Side-chain replacements in a minibinder against a DUF3887 domain-containing protein

The target is a DUF3887 domain-containing protein from a Gemmatimonadales bacterium.

Target sequence: MRRRAWSVALGAVLVLACTRQGDSGDNNLMEQGRLYTSWLYGSEYQKLWDRFSPEMRQAFGSVTELGNFAGAAVTRLGAESGAVDERLDQAEPFRIYSRSASFDKAAHRMLLEWSLAEDGVVTGLVLRPEAPARAQPSAPAQ

Starting binder sequence: QMSEEEYKRRHFPVVVVHDAKGGLLILKLVFLNEDDPDDRKKYDEIMREYRELLEKIRKLKEAQ

Here is the predicted structure of the unmutated complex.
């Protein structure tokens, strides 16, 4: 059970730990962005699919195609390592959960963005290098 | 030519999938070689199209 731990999630923590709830909808969207990211990395594609807008589902076609697509990208990057930077931004007409992280098998920090409606429905996904390519002439392979 | 595994190791993923108010922009997973000027140009084009789509959505909202 190599990655079962994240799905162990006291995902029901909201039920038990309600005494420490966040302040506002911004905290809720931040937690949803983290959750969607954990599902992406943990291959919980049906759970992601259930949060996609109809248009996002149409874009991928099926949960299987989402899994093939996302799995190729995540496997290429490896595991997150080091510090993670998170932000919730406004981008009319939605909010953007942004996650900047380093990865074991990637030479660059990557920026992952979830575009979210007010109710947390996923309306967009971006995964790209955070800094555009090679400003440095001799960056080692890694 | 380069093996598939070596190709993937040398390239970074760029994923842009977005629903924009009936103007869906769908970009399939693209592995771009950071050392290839043509791939850097393709990355810039993808990101420009994405930013232009976001600006169109913002303008449509303002016109209401």
């Amino acid at each position: 059970m190599r990655r079962r731990a994240w799905s162990v999630a006291l995902g029901a923590v909201l039920v038990l730990a309600c005494t420490r709830q966040g302040d506002s909808g911004d905290n809720n969207l931040m937690e949803q962005g983290r959750l969607y990211t954990s599902w992406l990395y943990g291959s919980e594609y049906q759970k992601l699919w259930d949060r996609f807008s109809p248009e996002m589902r149409q874009a991928f076609g099926s949960v299987t195609e989402l899994g093939n697509f996302a799995g190729a990208a995540v496997t290429r990057l490896g595991a997150e390592s080091g510090a993670v930077d998170e932000r919730l931004d406004q981008a009319e007409p939605f909010r953007i959960y942004s996650r900047s992280a380093s990865f074991d098998k990637a030479a660059h920090r990557m920026l992952l963005e979830w575009s979210l409606a007010e109710d947390g429905v996923v309306t967009g996904l971006v995964l790209r290098p955070e800094a555009p390519a090679r400003a440095q002439p001799s960056a080692p392979a890694q | 030519q380069m093996s598939e595994e070596e190709y993937k190791r040398r390239h970074f993923p760029v994923v842009v999938v977005h629903d924009a108010k009936g103007g869906l922009l769908i970009l399939k997973l693209v592995f771009l070689n950071e050392d290839d000027p043509d791939d850097r140009k393709k990355y810039d084009e993808i990101m420009r199209e994405y930013r232009e789509l976001l600006e169109k959505i913002r303008k449509l909202k303002e016109a209401q």

All structures and binding outcomes here are computed predictions, and none comes from an experiment.

What happens when H18D puts an acid in the binder's first strand?

Prediction: Computed binding goes down. Neither the starting design nor this variant can be placed reliably on the target, so contacts offer no explanation. The starting design remains the current lead.

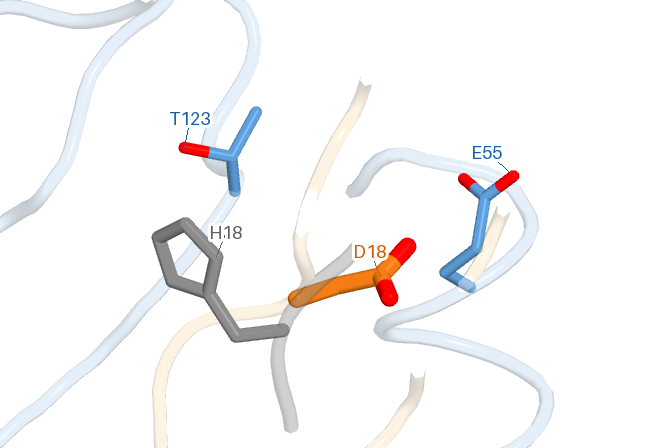
H18D near target E55 and T123, with the old binder overlaid on the new pose, the old side chain gray, the new one orange and target residues blue. Only one of the repeated predictions is pictured each time, with dashes for its possible hydrogen bonds; the description keeps to bonds found in a majority of the models.

How does F31R, trading an aromatic ring for a positive charge in the binder's second strand, fare?

Prediction: The calculation disfavors it. The binding geometry is again too uncertain to say why, and the replacement is dropped.

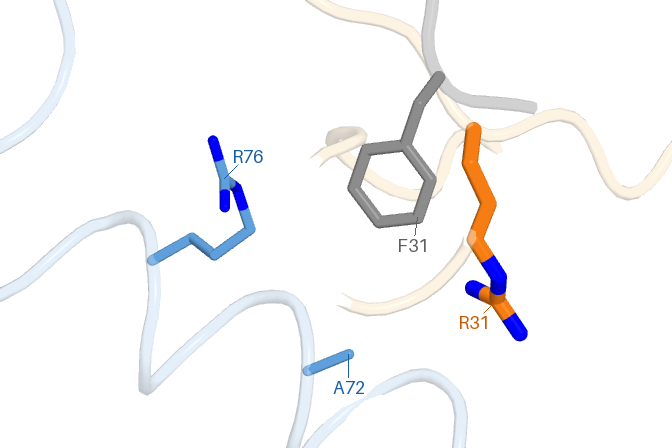
F31R with target A72 and R76.

What if P13A in the binder's first strand is combined with Y50F in its second helix?

Prediction: The pair is predicted to impair binding. Without a trustworthy model of the complex or a separate test of each, neither can be blamed. The starting design stays.

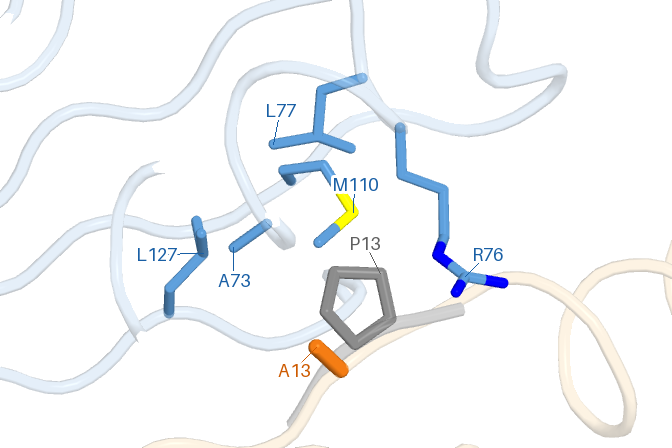
P13A among target A73, R76, L77, M110 and L127.

What does K61H do near the end of the binder's second helix?

Prediction: Computed binding rises sharply. The binder now takes a well-defined position, with its H61 against target P93. A largely uncharged ring may suit that proline better than a flexible, charged lysine, though there are no reliable earlier contacts to compare. This becomes the current lead.

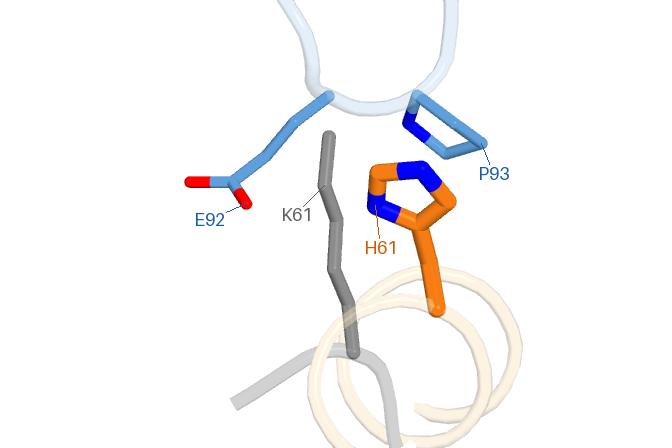
K61H beside target E92 and P93.

Suppose D19N turns an acid in the binder's first strand into an amide: what follows?

Prediction: Modelled binding is much stronger. Binder D19 hydrogen-bonds to target S53, touches M56 and pairs backbones with T123, but lies against the negatively charged E55. N19 gives up the first three contacts, hydrogen-bonds to the backbone of target E55 and touches A59. Elsewhere, binder L29 reaches target A73, while binder H18 and I57 lose target S115 and F94, respectively. Relief of charge repulsion probably outweighs the losses, and D19N is carried forward.

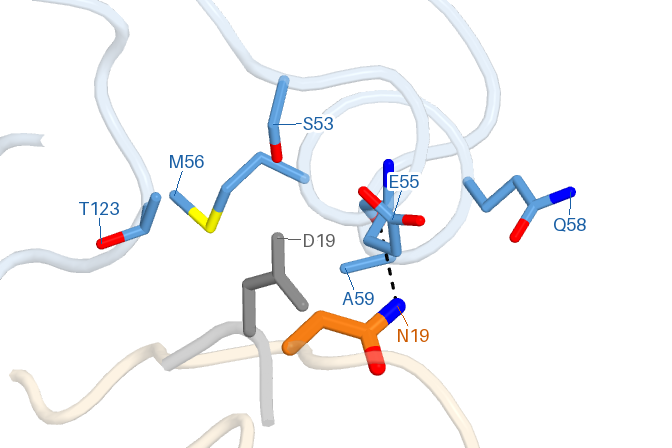
D19N with target S53, E55, M56, Q58, A59 and T123.

Where does M47E, in the binder's second helix, take the design?

Prediction: Computed binding falls steeply. Binder M47 rests against target R128, and a glutamate might seem a natural partner for that arginine, yet the variant no longer docks convincingly. Methionine may supply nonpolar packing along the arginine that an acid cannot. M47 stays.

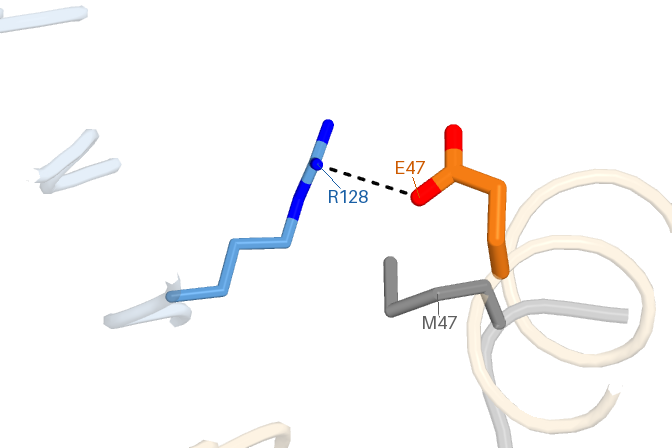
M47E next to target R128.

What comes of enlarging a side chain in the binder's first strand with V14W?

Prediction: It is strongly disfavored by the calculation. Binder V14 only grazes target L127 and P129, and with tryptophan the placement of the whole binder becomes uncertain. Light contact need not mean spare room, and the large ring probably does not fit. The current lead keeps valine.

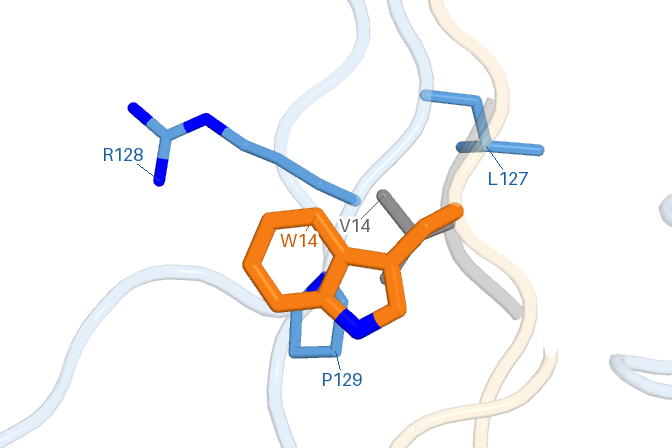
V14W alongside target L127, R128 and P129.

How do F12I and F31M, one in each binder strand, perform together?

Prediction: Predicted binding is much weaker. Binder I12 keeps the contact with target P129 and adds M110, whereas binder M31 retains target R76 but loses A72 and A73. Some contacts appear elsewhere, but binder V17, N19 and L27 part from target F69, A59 and F60, respectively. Looser packing against the target's helices may be the cost, although this step isolates neither replacement. Both are dropped.

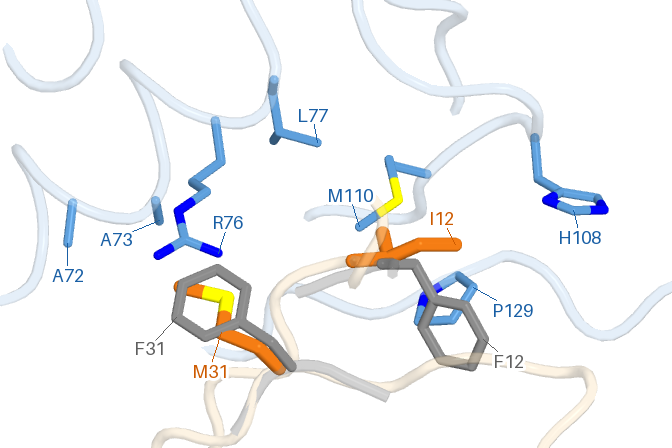
F12I and F31M with target A72, A73, R76, L77, H108, M110 and P129.

What is the effect of Y43Q in the binder's second helix?

Prediction: It is predicted to impair binding severely. Binder Y43 lies against target R128 and P129, and glutamine exchanges that packing for a hydrogen bond to the P129 backbone. Binder F12 and V14 gain contacts, but the tyrosine's broad ring appears to be worth more, and it is retained.

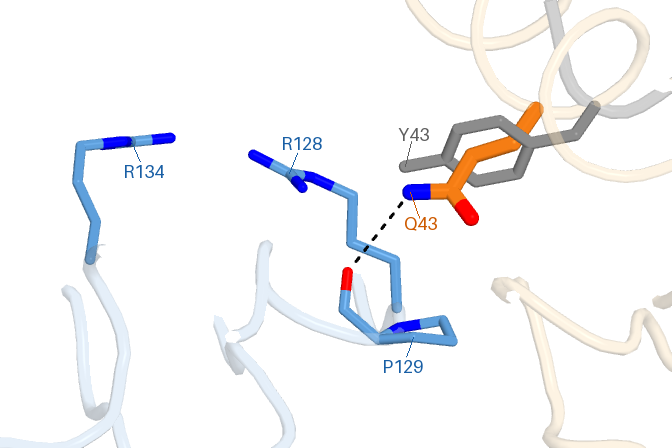
Y43Q near target R128, P129 and R134.

What if N19A trims the amide side chain in the binder's first strand to a methyl group?

Prediction: Computed binding goes up. Binder A19 loses the hydrogen bond to the target E55 backbone and the contact with A59. It still touches E55, and it regains M56 and the backbone bond with T123, while binder V17 slips off target F69. Alanine seems to allow the strand pairing that aspartate has, without the repulsion. N19A joins the current lead.

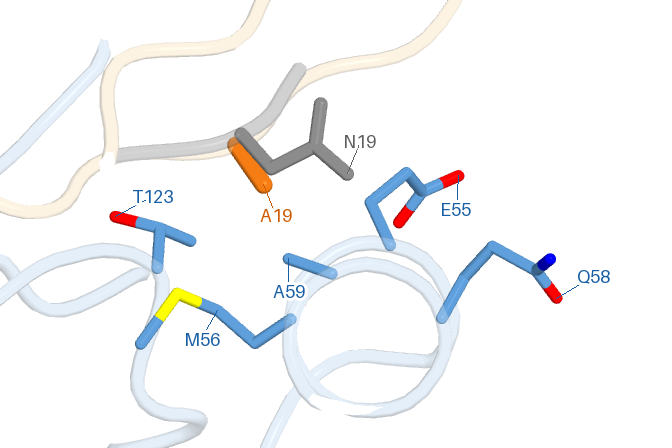
N19A with target E55, M56, Q58, A59 and T123.

How does the design respond to K21P, further along the same binder strand?

Prediction: Computed binding is essentially unchanged. Lysine and proline both touch target E55, and binder V17 recovers target F69. The lysine's charge apparently adds little, despite the neighboring acid. The replacement is not adopted.

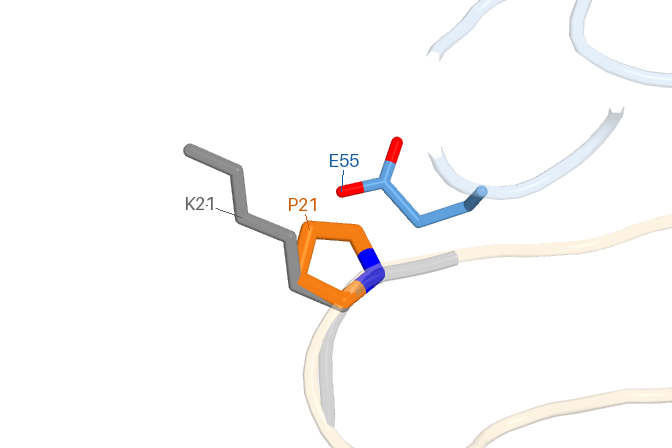
K21P beside target E55.

What does V15M bring to the middle of the binder's first strand?

Prediction: The calculation disfavors this step. Both residues meet target F69, L125 and L127 and keep a backbone hydrogen bond with L127, so the local contacts do not explain the result. Farther away, binder R9 gains contacts, but binder R40 approaches the like-charged target R134 and binder L54 leaves target F94. Valine's preference for strands may also matter, and V15 stays.

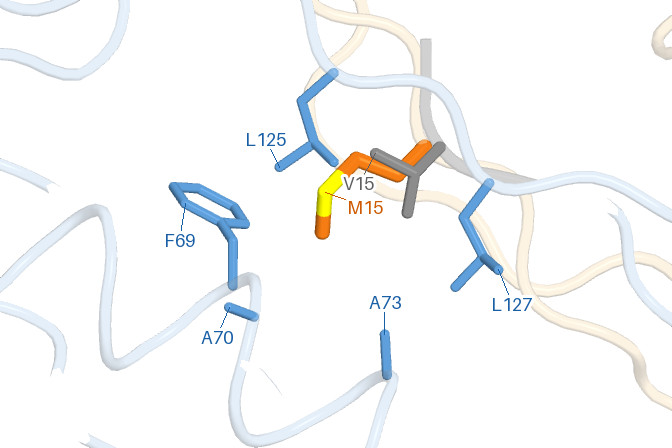
V15M among target F69, A70, A73, L125 and L127.

And what of E34Y, in the loop after the binder's second strand?

Prediction: Predicted binding holds level. Binder E34 touches and hydrogen-bonds to target H108, whereas tyrosine leans on target P129. Binder L54 also loses target F94. Gains and losses may cancel, and the current lead stands.

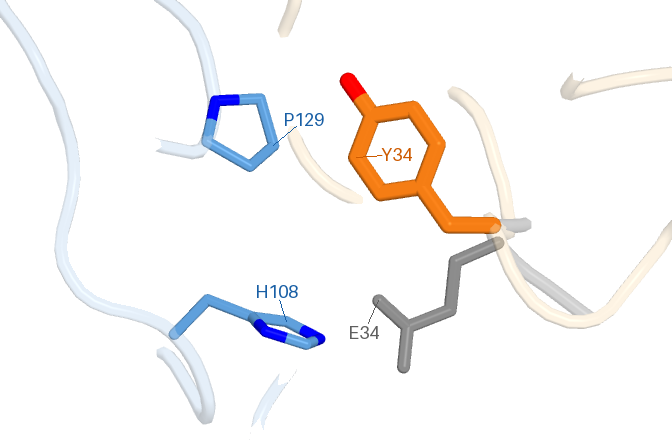
E34Y with target H108 and P129.

What happens when H61F swaps one ring for another in the binder's second helix?

Prediction: The calculation has no clear preference. Both rings contact target E92 and P93, although binder L54 again loses target F94. Histidine's polar atoms therefore seem unnecessary here, but H61 remains in place.

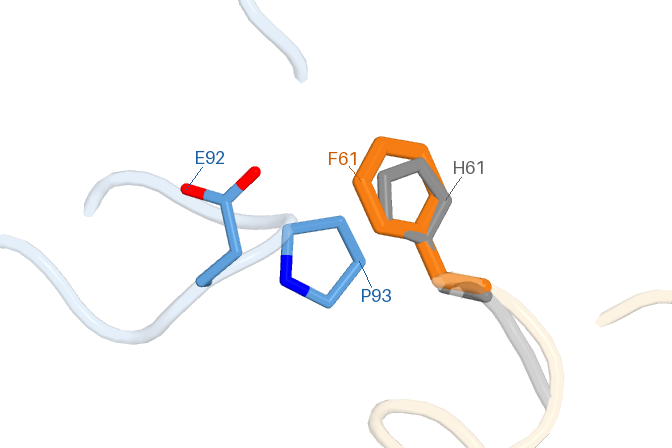
H61F near target E92 and P93.

How does V17I, adding a carbon in the binder's first strand, compare?

Prediction: Computed binding stays about the same. Isoleucine preserves valine's contacts with target M56, F60 and L125, including the backbone bond to L125. It also reaches target F69, but binder V15 loses target L125, suggesting that packing is merely redistributed. V17 is kept.

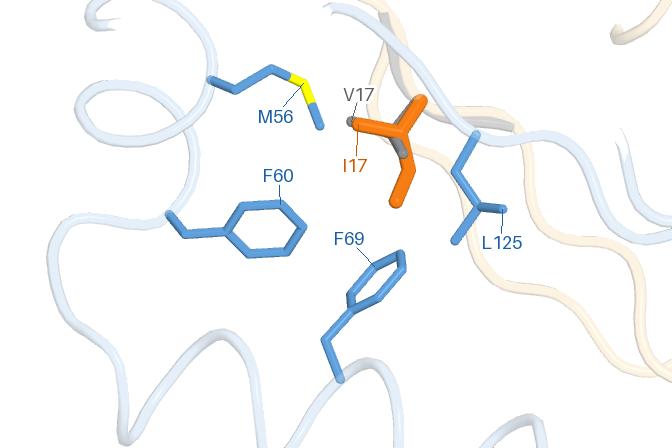
V17I among target M56, F60, F69 and L125.

What results from pairing F12L in the binder's first strand with E34I in its loop?

Prediction: Together they are predicted to improve binding. Where binder F12 touches just target P129, L12 also reaches A106, H108 and M110. Binder I34 forfeits the hydrogen bond to target H108 but sits against both H108 and P129. Binder R9 engages target D104, K105 and A107, while binder V16 loses target V126. A closer fit around this target loop is a plausible cause, though neither replacement can be credited alone. Both enter the current lead.

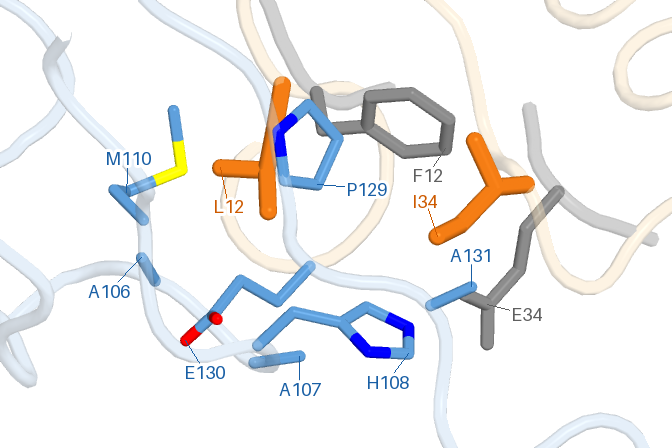
F12L and E34I with target A106, A107, H108, M110, P129, E130 and A131.

What if H61I puts a branched, nonpolar side chain in the binder's second helix?

Prediction: Modelled binding hardly moves. Isoleucine touches target P93 as histidine does. Binder H18 gains a hydrogen bond to target T123, and binder I57 loses target P93. A ring appears dispensable at this position, and the current lead is unchanged.

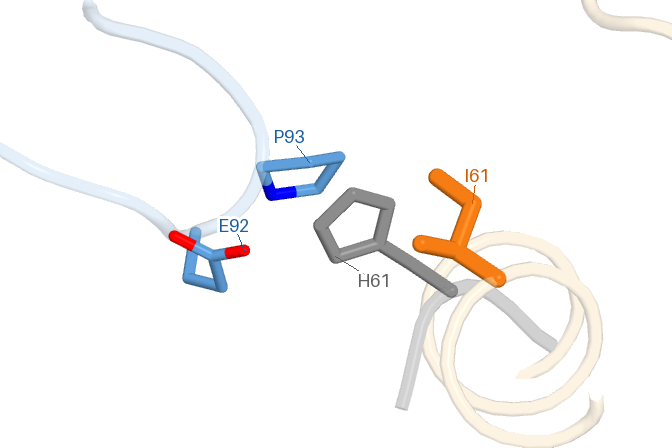
H61I beside target E92 and P93.

The best design overall carries F12L, D19A, E34I and K61H relative to the start, and its predicted binding is far stronger.

Final binder sequence: QMSEEEYKRRHLPVVVVHAAKGGLLILKLVFLNIDDPDDRKKYDEIMREYRELLEKIRKLHEAQ

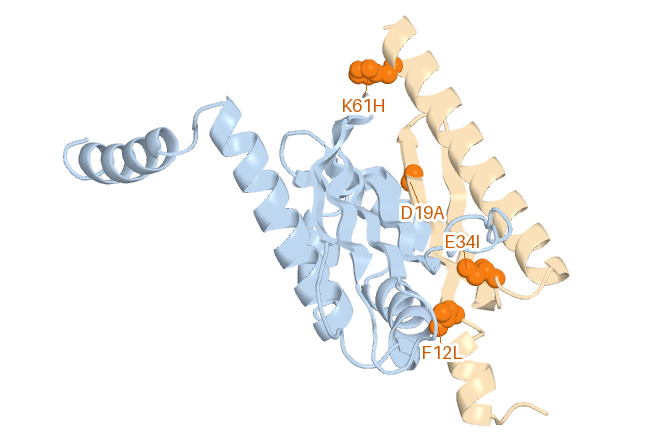
The whole final complex, with the target pale blue, the binder pale orange and side chains that differ from the start as orange spheres.

What, then, does this target want from a binder? The predictions favor a strand that pairs with the target's own, with binder positions 15, 17 and 19 making backbone hydrogen bonds to target L127, L125 and T123. Compact nonpolar side chains suit this binder strand: valine at 14 and 15, valine or isoleucine at 17, and alanine at 19, beside target E55.

Around the strand, the models favor broad hydrophobic packing. Binder L12 and I34 together cover the region around target H108 and P129, while binder L27, L29 and F31 face the target's helices. Binder Y43 and M47 lie along target R128. At binder position 61, against target P93, histidine, phenylalanine and isoleucine serve about equally.

The calculations argue against acids at binder positions 18, 19 and 47, arginine at 31, lysine at 61, tryptophan at 14, methionine at 15 and glutamine at 43, as well as the pairs P13A with Y50F and F12I with F31M. On this surface, a snug fit without charge repulsion appears to count for more than an added side-chain hydrogen bond or a nearby opposite charge.